User: The target is large ribosomal subunit protein bL21: MYAVVKTGGKQYKVAAGEKLKVEQIPADVGAEITLDQVLAVGAGDQLKVGAPLVSGAAVKATVISHGRHDKVKIFKMRRRKHYQKHQGHRQNYTELRIDSIVA

The starting nanobody is: QVQLQESGGGLVQPGGSLRLSCAASGFTSDDLWDSWVRQAPGEGREWVSVIFEDIDFIYYVDSVKGRFTIARDNVKNTLYLLMDSLKSDDTAVYYCAKIAYDDYGRIELYWGQGTQVTVSS

Co-folded model of the target and the binder:
């Protein structure tokens, strides 16, 4: 069983036991959250598609961590005497473990 | 003003092929997914194929796997369904359907008018 969910303006195909990084969610590590913008649920060979959302469907997940995507400094490190005007902006994320899909 | 217009349906013999097209216009934001749905006489609607744009995921109902191919031309803003090895059970009205944002930022489902596909000996 899998679901296609929307969170933070993006879509994700998820199944129980998977981990994923999403746009930051204001919840503490260890908190259980519910993703209720479910666009579709797949079970076996069938897909239940929302009109526009699948009624009564939800994805239960646990917050594993929060972090920031690290991309800026990597290429500039080869300049020995780095003139650190310091790293630019960072995208914040929340890592989730998918616990279950309620359909 | 959003519009979806299907074309390419018709009468075909078993084993034949058709290409359906769905021209989309009036959409102002990113699509969430595009799809083909069919409705046989006296039946409910069946999702035939769905393409989820952001995640490179394509769904096909089991009865059409290996025979139908969904494709999208983002330059022409056109969705296709390439149908091969057609069977009488494929006879239906085929609709394209799209989920997208409306003018108020809500996620909405939009339908075309449908195109008839008839597979008959």
């Amino acid at each position: 069983m899998y679901a296609v969910v929307k969170t933070g303006g993006k879509q994700y195909k998820v199944a129980a036991g998977e981990k994923l990084k999403v746009e930051q969610i204001p919840a503490d590590v260890g908190a259980e959250i519910t993703l209720d913008q479910v666009l579709a649920v797949g079970a076996g060979d069938q897909l239940k598609v929302g009109a526009p959302l699948v009624s009564g469907a939800a994805v239960k997940a646990t917050v594993i961590s929060h972090g920031r995507h690290d991309k800026v400094k990597i290429f500039k490190m080869r300049r020995r005497k780095h003139y650190q005007k310091h790293q630019g902006h960072r995208q914040n994320y929340t890592e989730l473990r998918i616990d279950s899909i309620v359909a | 003003q959003v519009q979806l217009q299907e074309s390419g349906g018709g009468l075909v013999q078993p084993g034949g092929s058709l290409r359906l097209s769905c021209a989309a216009s009036g959409f102002t934001s990113d699509d969430l997914w595009d799809s083909w749905v069919r409705q046989a006489p006296g039946e409910g609607r069946e999702w035939v194929s769905v393409i989820f744009e952001d995640i490179d995921f394509i769904y096909y109902v089991d009865s059409v796997k290996g025979r139908f191919t969904i494709a999208r031309d983002n330059v022409k803003n056109t969705l296709y369904l390439l149908m091969d090895s057609l069977k009488s059970d494929d006879t239906a009205v085929y609709y394209c359907a799209k989920i997208a944002y409306d003018d108020y930022g809500r996620i909405e489902l939009y339908w075309g008018q449908g195109t008839q596909v008839t597979v008959s000996s």

Model: Every structure and binding outcome here comes from prediction, not measurement.

User: What does F52->H, in the binder's CDR2, do in the first round?

Model: It is expected to reduce affinity sharply, so the parent sequence keeps F52. The phenyl ring rests against target V4 and A40, whereas the histidine variant cannot be placed reliably. A smaller, more polar ring probably suits this nonpolar patch poorly.

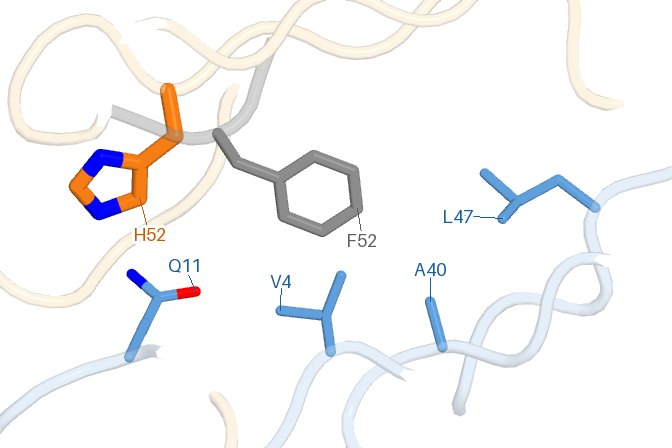
F52->H laid onto the parent's pose, with the old side chain gray, the new one orange, and target V4, Q11, A40 and L47 blue. The close-ups each come from a single predicted structure, whose polar contacts are dashed; the text follows the consensus of the predictions, so the two can differ.

User: What about Y101->E and D103->Y together in CDR3?

Model: The pair is a predicted gain, and both enter the parent sequence. Binder Y101 hydrogen-bonds to target K6, while E101 forms a salt bridge with it. Position 103 makes no lasting contact before or after. The charge pairing is a plausible cause, but this round does not separate the replacements.

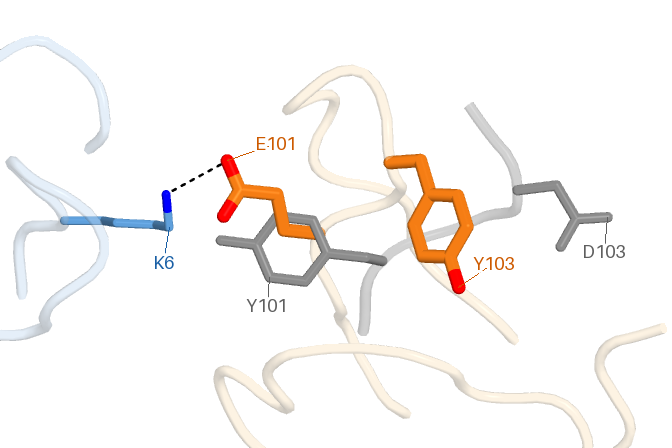
Y101->E and D103->Y, with target K6.

User: How does F57->D in CDR2 fare?

Model: It ranks far lower and is dropped. Binder F57 lies across Y2, V4 and K13 on the target's strands, and with aspartate no dependable pose emerges. A short, charged side chain presumably cannot cover that surface.

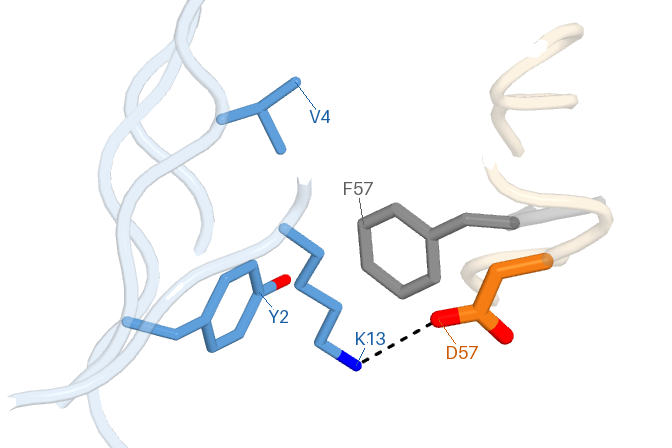
F57->D, with target Y2, V4 and K13.

User: And Y59->V, further along CDR2?

Model: That is a predicted loss, so Y59 stays. Both side chains touch target L47, but the variant loses the hydrogen bond between binder D54 and target Q11. The smaller valine may let the loop settle differently.

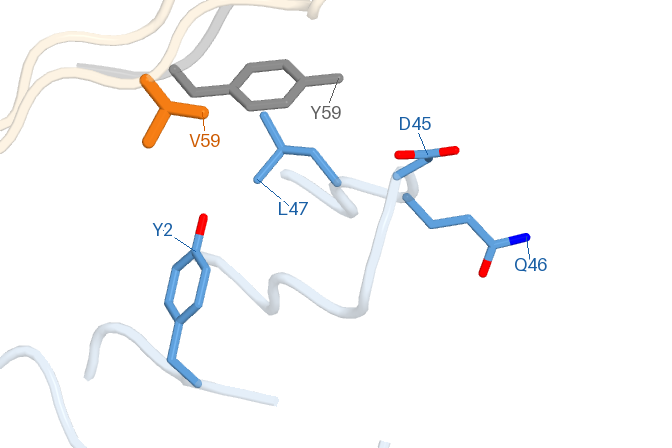
Y59->V, with target Y2, D45, Q46 and L47.

User: What happens with L109->M in CDR3?

Model: Predicted affinity is essentially unchanged, and the parent sequence keeps leucine. Either residue sits against A51 in a target loop, so these similarly sized nonpolar side chains seem interchangeable.

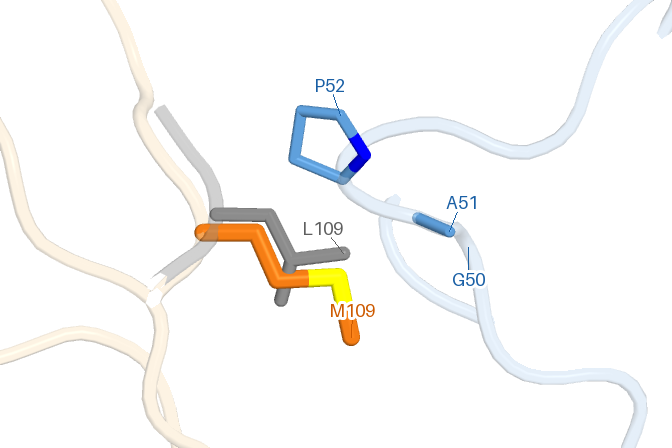
L109->M, with target G50, A51 and P52.

User: How about D54->A in CDR2?

Model: It is expected to enhance affinity and is carried forward. Aspartate hydrogen-bonds to target Q11, which alanine only grazes, so the contacts alone do not explain the gain. Possibly, stripping water from the carboxylate costs more than the bond repays.

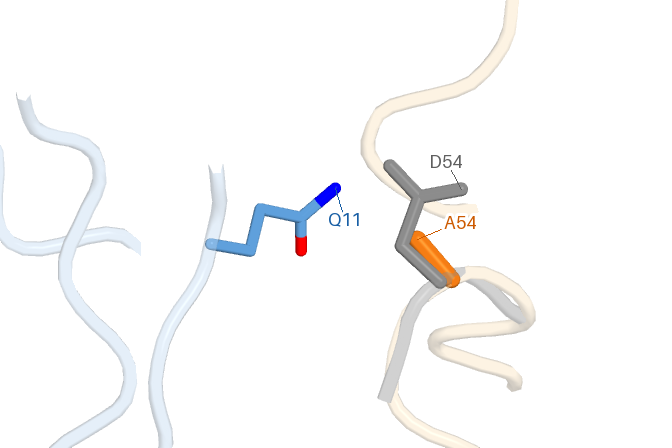
D54->A, with target Q11.

User: What comes of pairing D31->N in CDR1 with Y59->L in CDR2?

Model: The result is a large predicted loss, and neither is kept. Binder position 31 only brushes target Q11 either way. Leucine at 59 still meets target L47 but trades Q46 for Y2. Meanwhile, binder V50 leaves target L47, and binder K65 loses its salt bridge to target D45. These changes cluster around position 59, though a contribution from D31->N cannot be excluded.

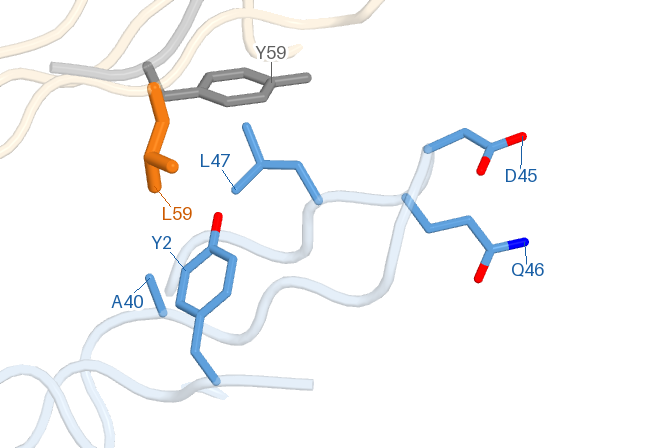
Y59->L, with target Y2, A40, D45, Q46 and L47.

User: Where does Y103->E in CDR3 rank?

Model: About level with the parent sequence, which retains Y103. Neither residue engages the target consistently. Since an acidic residue does as well as tyrosine here, the earlier paired gain more likely comes from Y101->E.

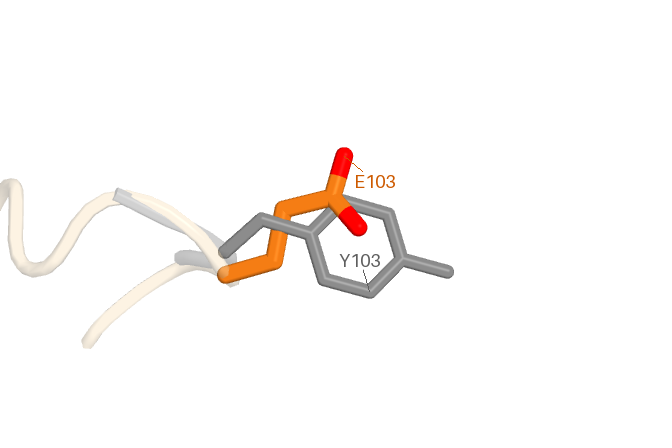
Y103->E, with no target residue near enough to draw.

User: What does F57->H do in CDR2?

Model: Affinity is expected to fall steeply, so F57 remains. Histidine loses target V4 and only skims Y2 and K13. New contacts elsewhere, from binder F52, A54 and I55 to target L47, Q11 and K13 respectively, do not compensate. Aromaticity alone appears insufficient when the ring is smaller and polar.

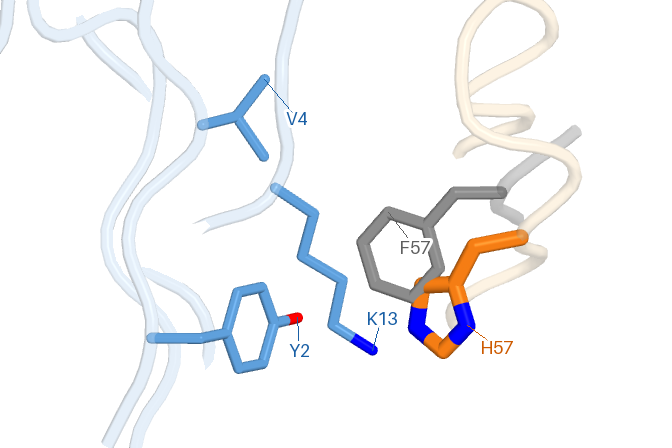
F57->H, with target Y2, V4 and K13.

User: And Y59->K in the same CDR?

Model: This variant ranks lower and is set aside. Lysine keeps the contact with target L47, reaches D45 and hydrogen-bonds to the G44 backbone, but gives up tyrosine's contact with Q46. Binder F52 gains target L39, while binder V50 loses target L47. A thin, flexible chain may fill this space less well than a broad ring.

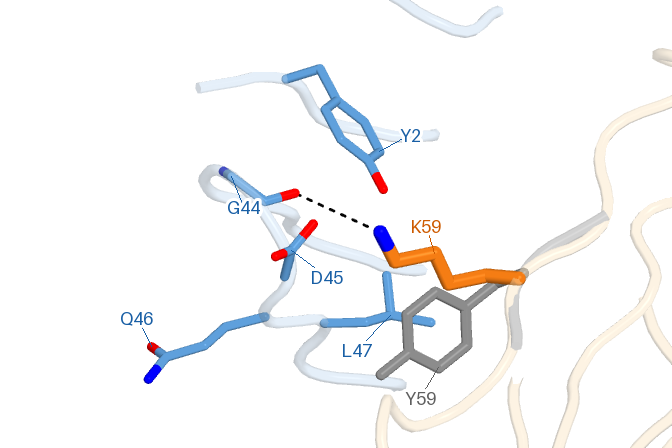
Y59->K, with target Y2, G44, D45, Q46 and L47.

User: How does W33->S in CDR1 turn out?

Model: It ranks higher and joins the parent sequence. Tryptophan leans on target V49, whereas serine has no persistent partner, and binder I107 now reaches target L53. Removing the bulky indole may let CDR3 fit more closely against the target loop, so a residue that makes a contact is not necessarily helping.

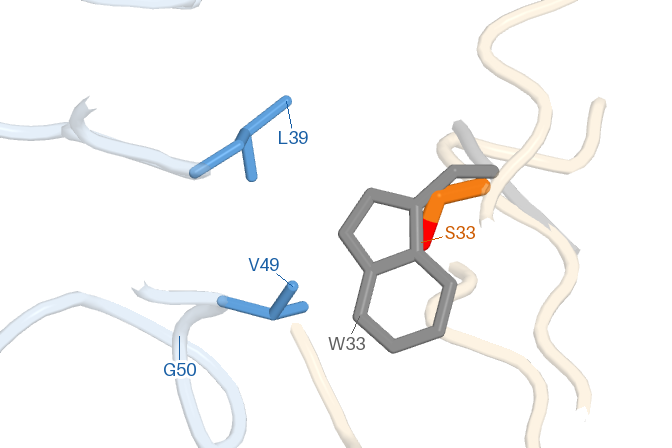
W33->S, with target L39, V49 and G50.

User: What is the effect of F57->E in CDR2?

Model: It is expected to reduce affinity and is not adopted. Glutamate lies along target K13 and forms a salt bridge with it, but phenylalanine's contacts with target Y2 and V4 disappear. The charge pair apparently cannot replace that nonpolar coverage, although glutamate's longer reach may explain why it costs less than aspartate.

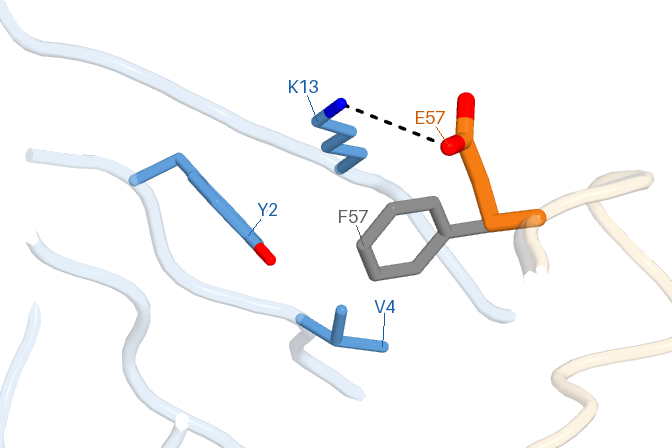
F57->E, with target Y2, V4 and K13.

User: And F57->I at that position?

Model: A predicted loss follows, leaving F57 in place. Isoleucine touches target K13 but misses Y2 and V4. Elsewhere, binder D62 gains a hydrogen bond to target Q46, and binder I107 meets target K6, without making up the difference. The site seems to need the phenyl ring's breadth as well as its hydrophobicity.

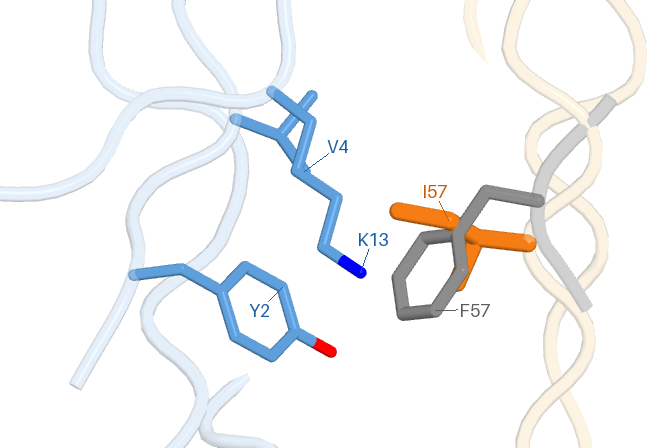
F57->I, with target Y2, V4 and K13.

User: What about L32->N in CDR1?

Model: The ranking barely moves, and L32 stays. Leucine nestles against target K6, Q11 and L39, with a backbone hydrogen bond to Q11. Asparagine preserves that bond and the packing with K6 and L39, and adds hydrogen bonds to K6 and Q11. These may simply offset the cost of burying a polar amide.

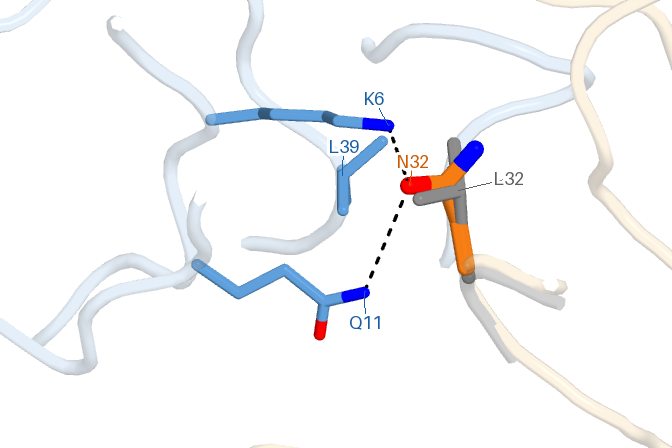
L32->N, with target K6, Q11 and L39.

User: How does A54->H in CDR2 compare?

Model: It ranks lower, so the parent sequence keeps alanine. Histidine presses on target Q11, which alanine hardly reaches, and binder F52 picks up target L47. However, binder I55 loses target Y12, and binder Y59 loses target Q46. The extra bulk probably shifts neighboring CDR2 residues.

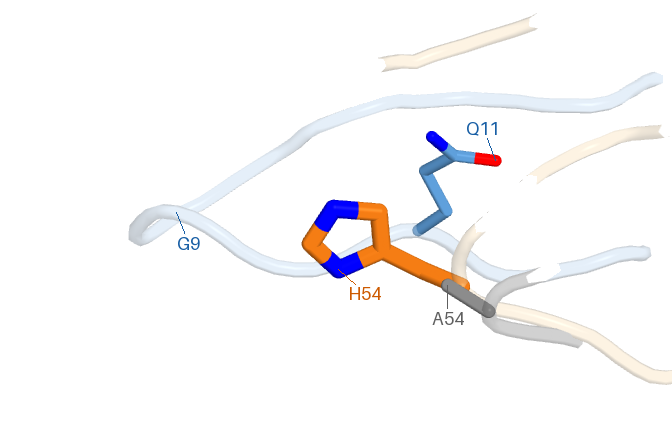
A54->H, with target G9 and Q11.

User: What happens with E101->R in CDR3?

Model: The replacement is expected to reduce affinity, and E101 is retained. The salt bridge with target K6 gives way to two positive charges close together, and binder I107 loses target L53. Repulsion is the likely cause, consistent with the earlier predicted gain when glutamate comes in.

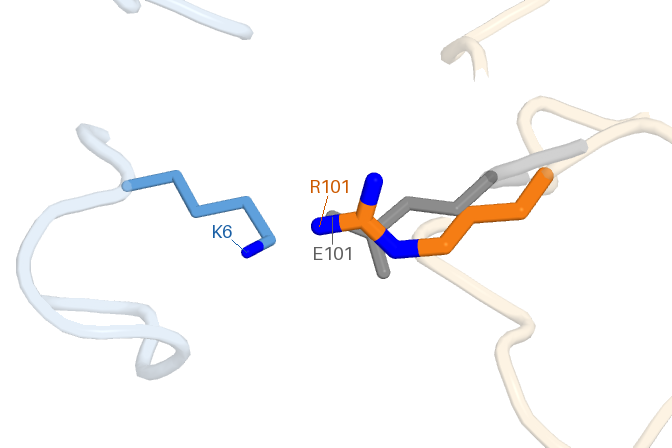
E101->R, with target K6.

User: And I107->M, also in CDR3?

Model: No appreciable change in affinity is predicted, so isoleucine stays. Methionine keeps the contacts with target P52 and L53 and extends to Q37. Binder D62 now touches target D45, while binder L109 slips off target P52. These small shifts may cancel out.

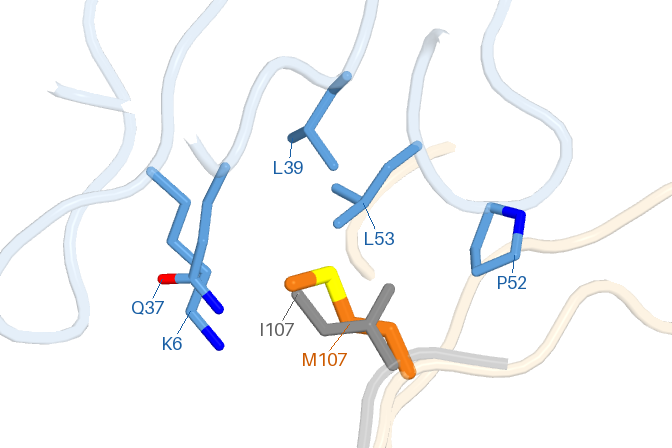
I107->M, with target K6, Q37, L39, P52 and L53.

User: What does F52->Y do in CDR2?

Model: It ranks alongside the parent sequence, which keeps F52. Phenylalanine contacts target V4, L39 and A40, while tyrosine holds only V4, so the contacts do not account for the tie. Taken with the histidine result, it suggests that a six-membered aromatic ring matters here and a hydroxyl is tolerated.

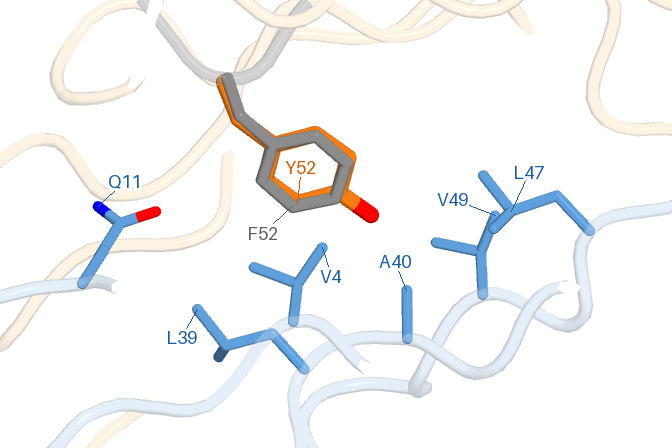
F52->Y, with target V4, Q11, L39, A40, L47 and V49.

User: Which design ranks highest overall?

Model: The one carrying W33->S, D54->A, Y101->E and D103->Y: QVQLQESGGGLVQPGGSLRLSCAASGFTSDDLSDSWVRQAPGEGREWVSVIFEAIDFIYYVDSVKGRFTIARDNVKNTLYLLMDSLKSDDTAVYYCAKIAEDYYGRIELYWGQGTQVTVSS

It ranks far higher than the starting nanobody, and its interface is predicted with confidence.

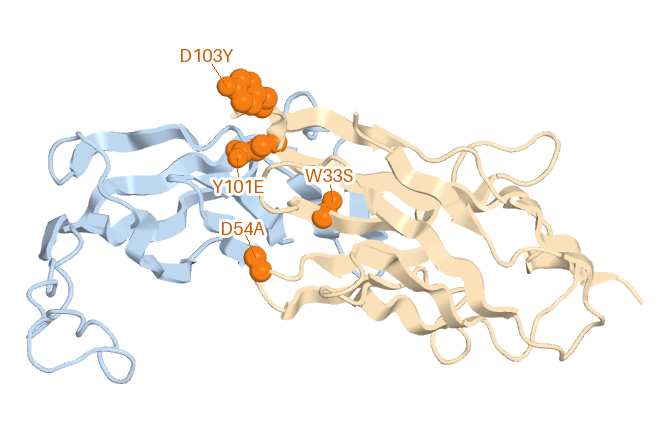
The whole final complex, with the target pale blue, the binder pale orange, and the side chains from W33->S, D54->A, Y101->E and D103->Y as orange spheres.

User: What does this target want from a binder?

Model: The predictions favor large aromatic side chains in CDR2 against the target's strands. Binder F52 covers target V4, L39 and A40, and tyrosine is an acceptable alternative. Binder F57 spans target Y2, V4 and K13, while binder Y59 lies on target Q46 and L47 and hydrogen-bonds to the D45 backbone. Every variant that replaces F57 or Y59 ranks lower.

They also favor an acidic residue at binder position 101, opposite target K6, and small residues at binder positions 33 and 54. The framework adds W47 against target V49 and a salt bridge from K65 to target D45, though neither is varied. Binder I107 and L109 meet the target's A51 to L53 loop, and each tolerates methionine. Binder position 32 accepts leucine or asparagine, and 103 appears to matter little.

The changes to avoid, by these predictions, are histidine at binder position 52 or 54, polar or aliphatic substitutes for the rings at 57 and 59, and a positive charge at 101. At 57 and 59, even a new salt bridge or hydrogen bond is not expected to repay the loss of the ring.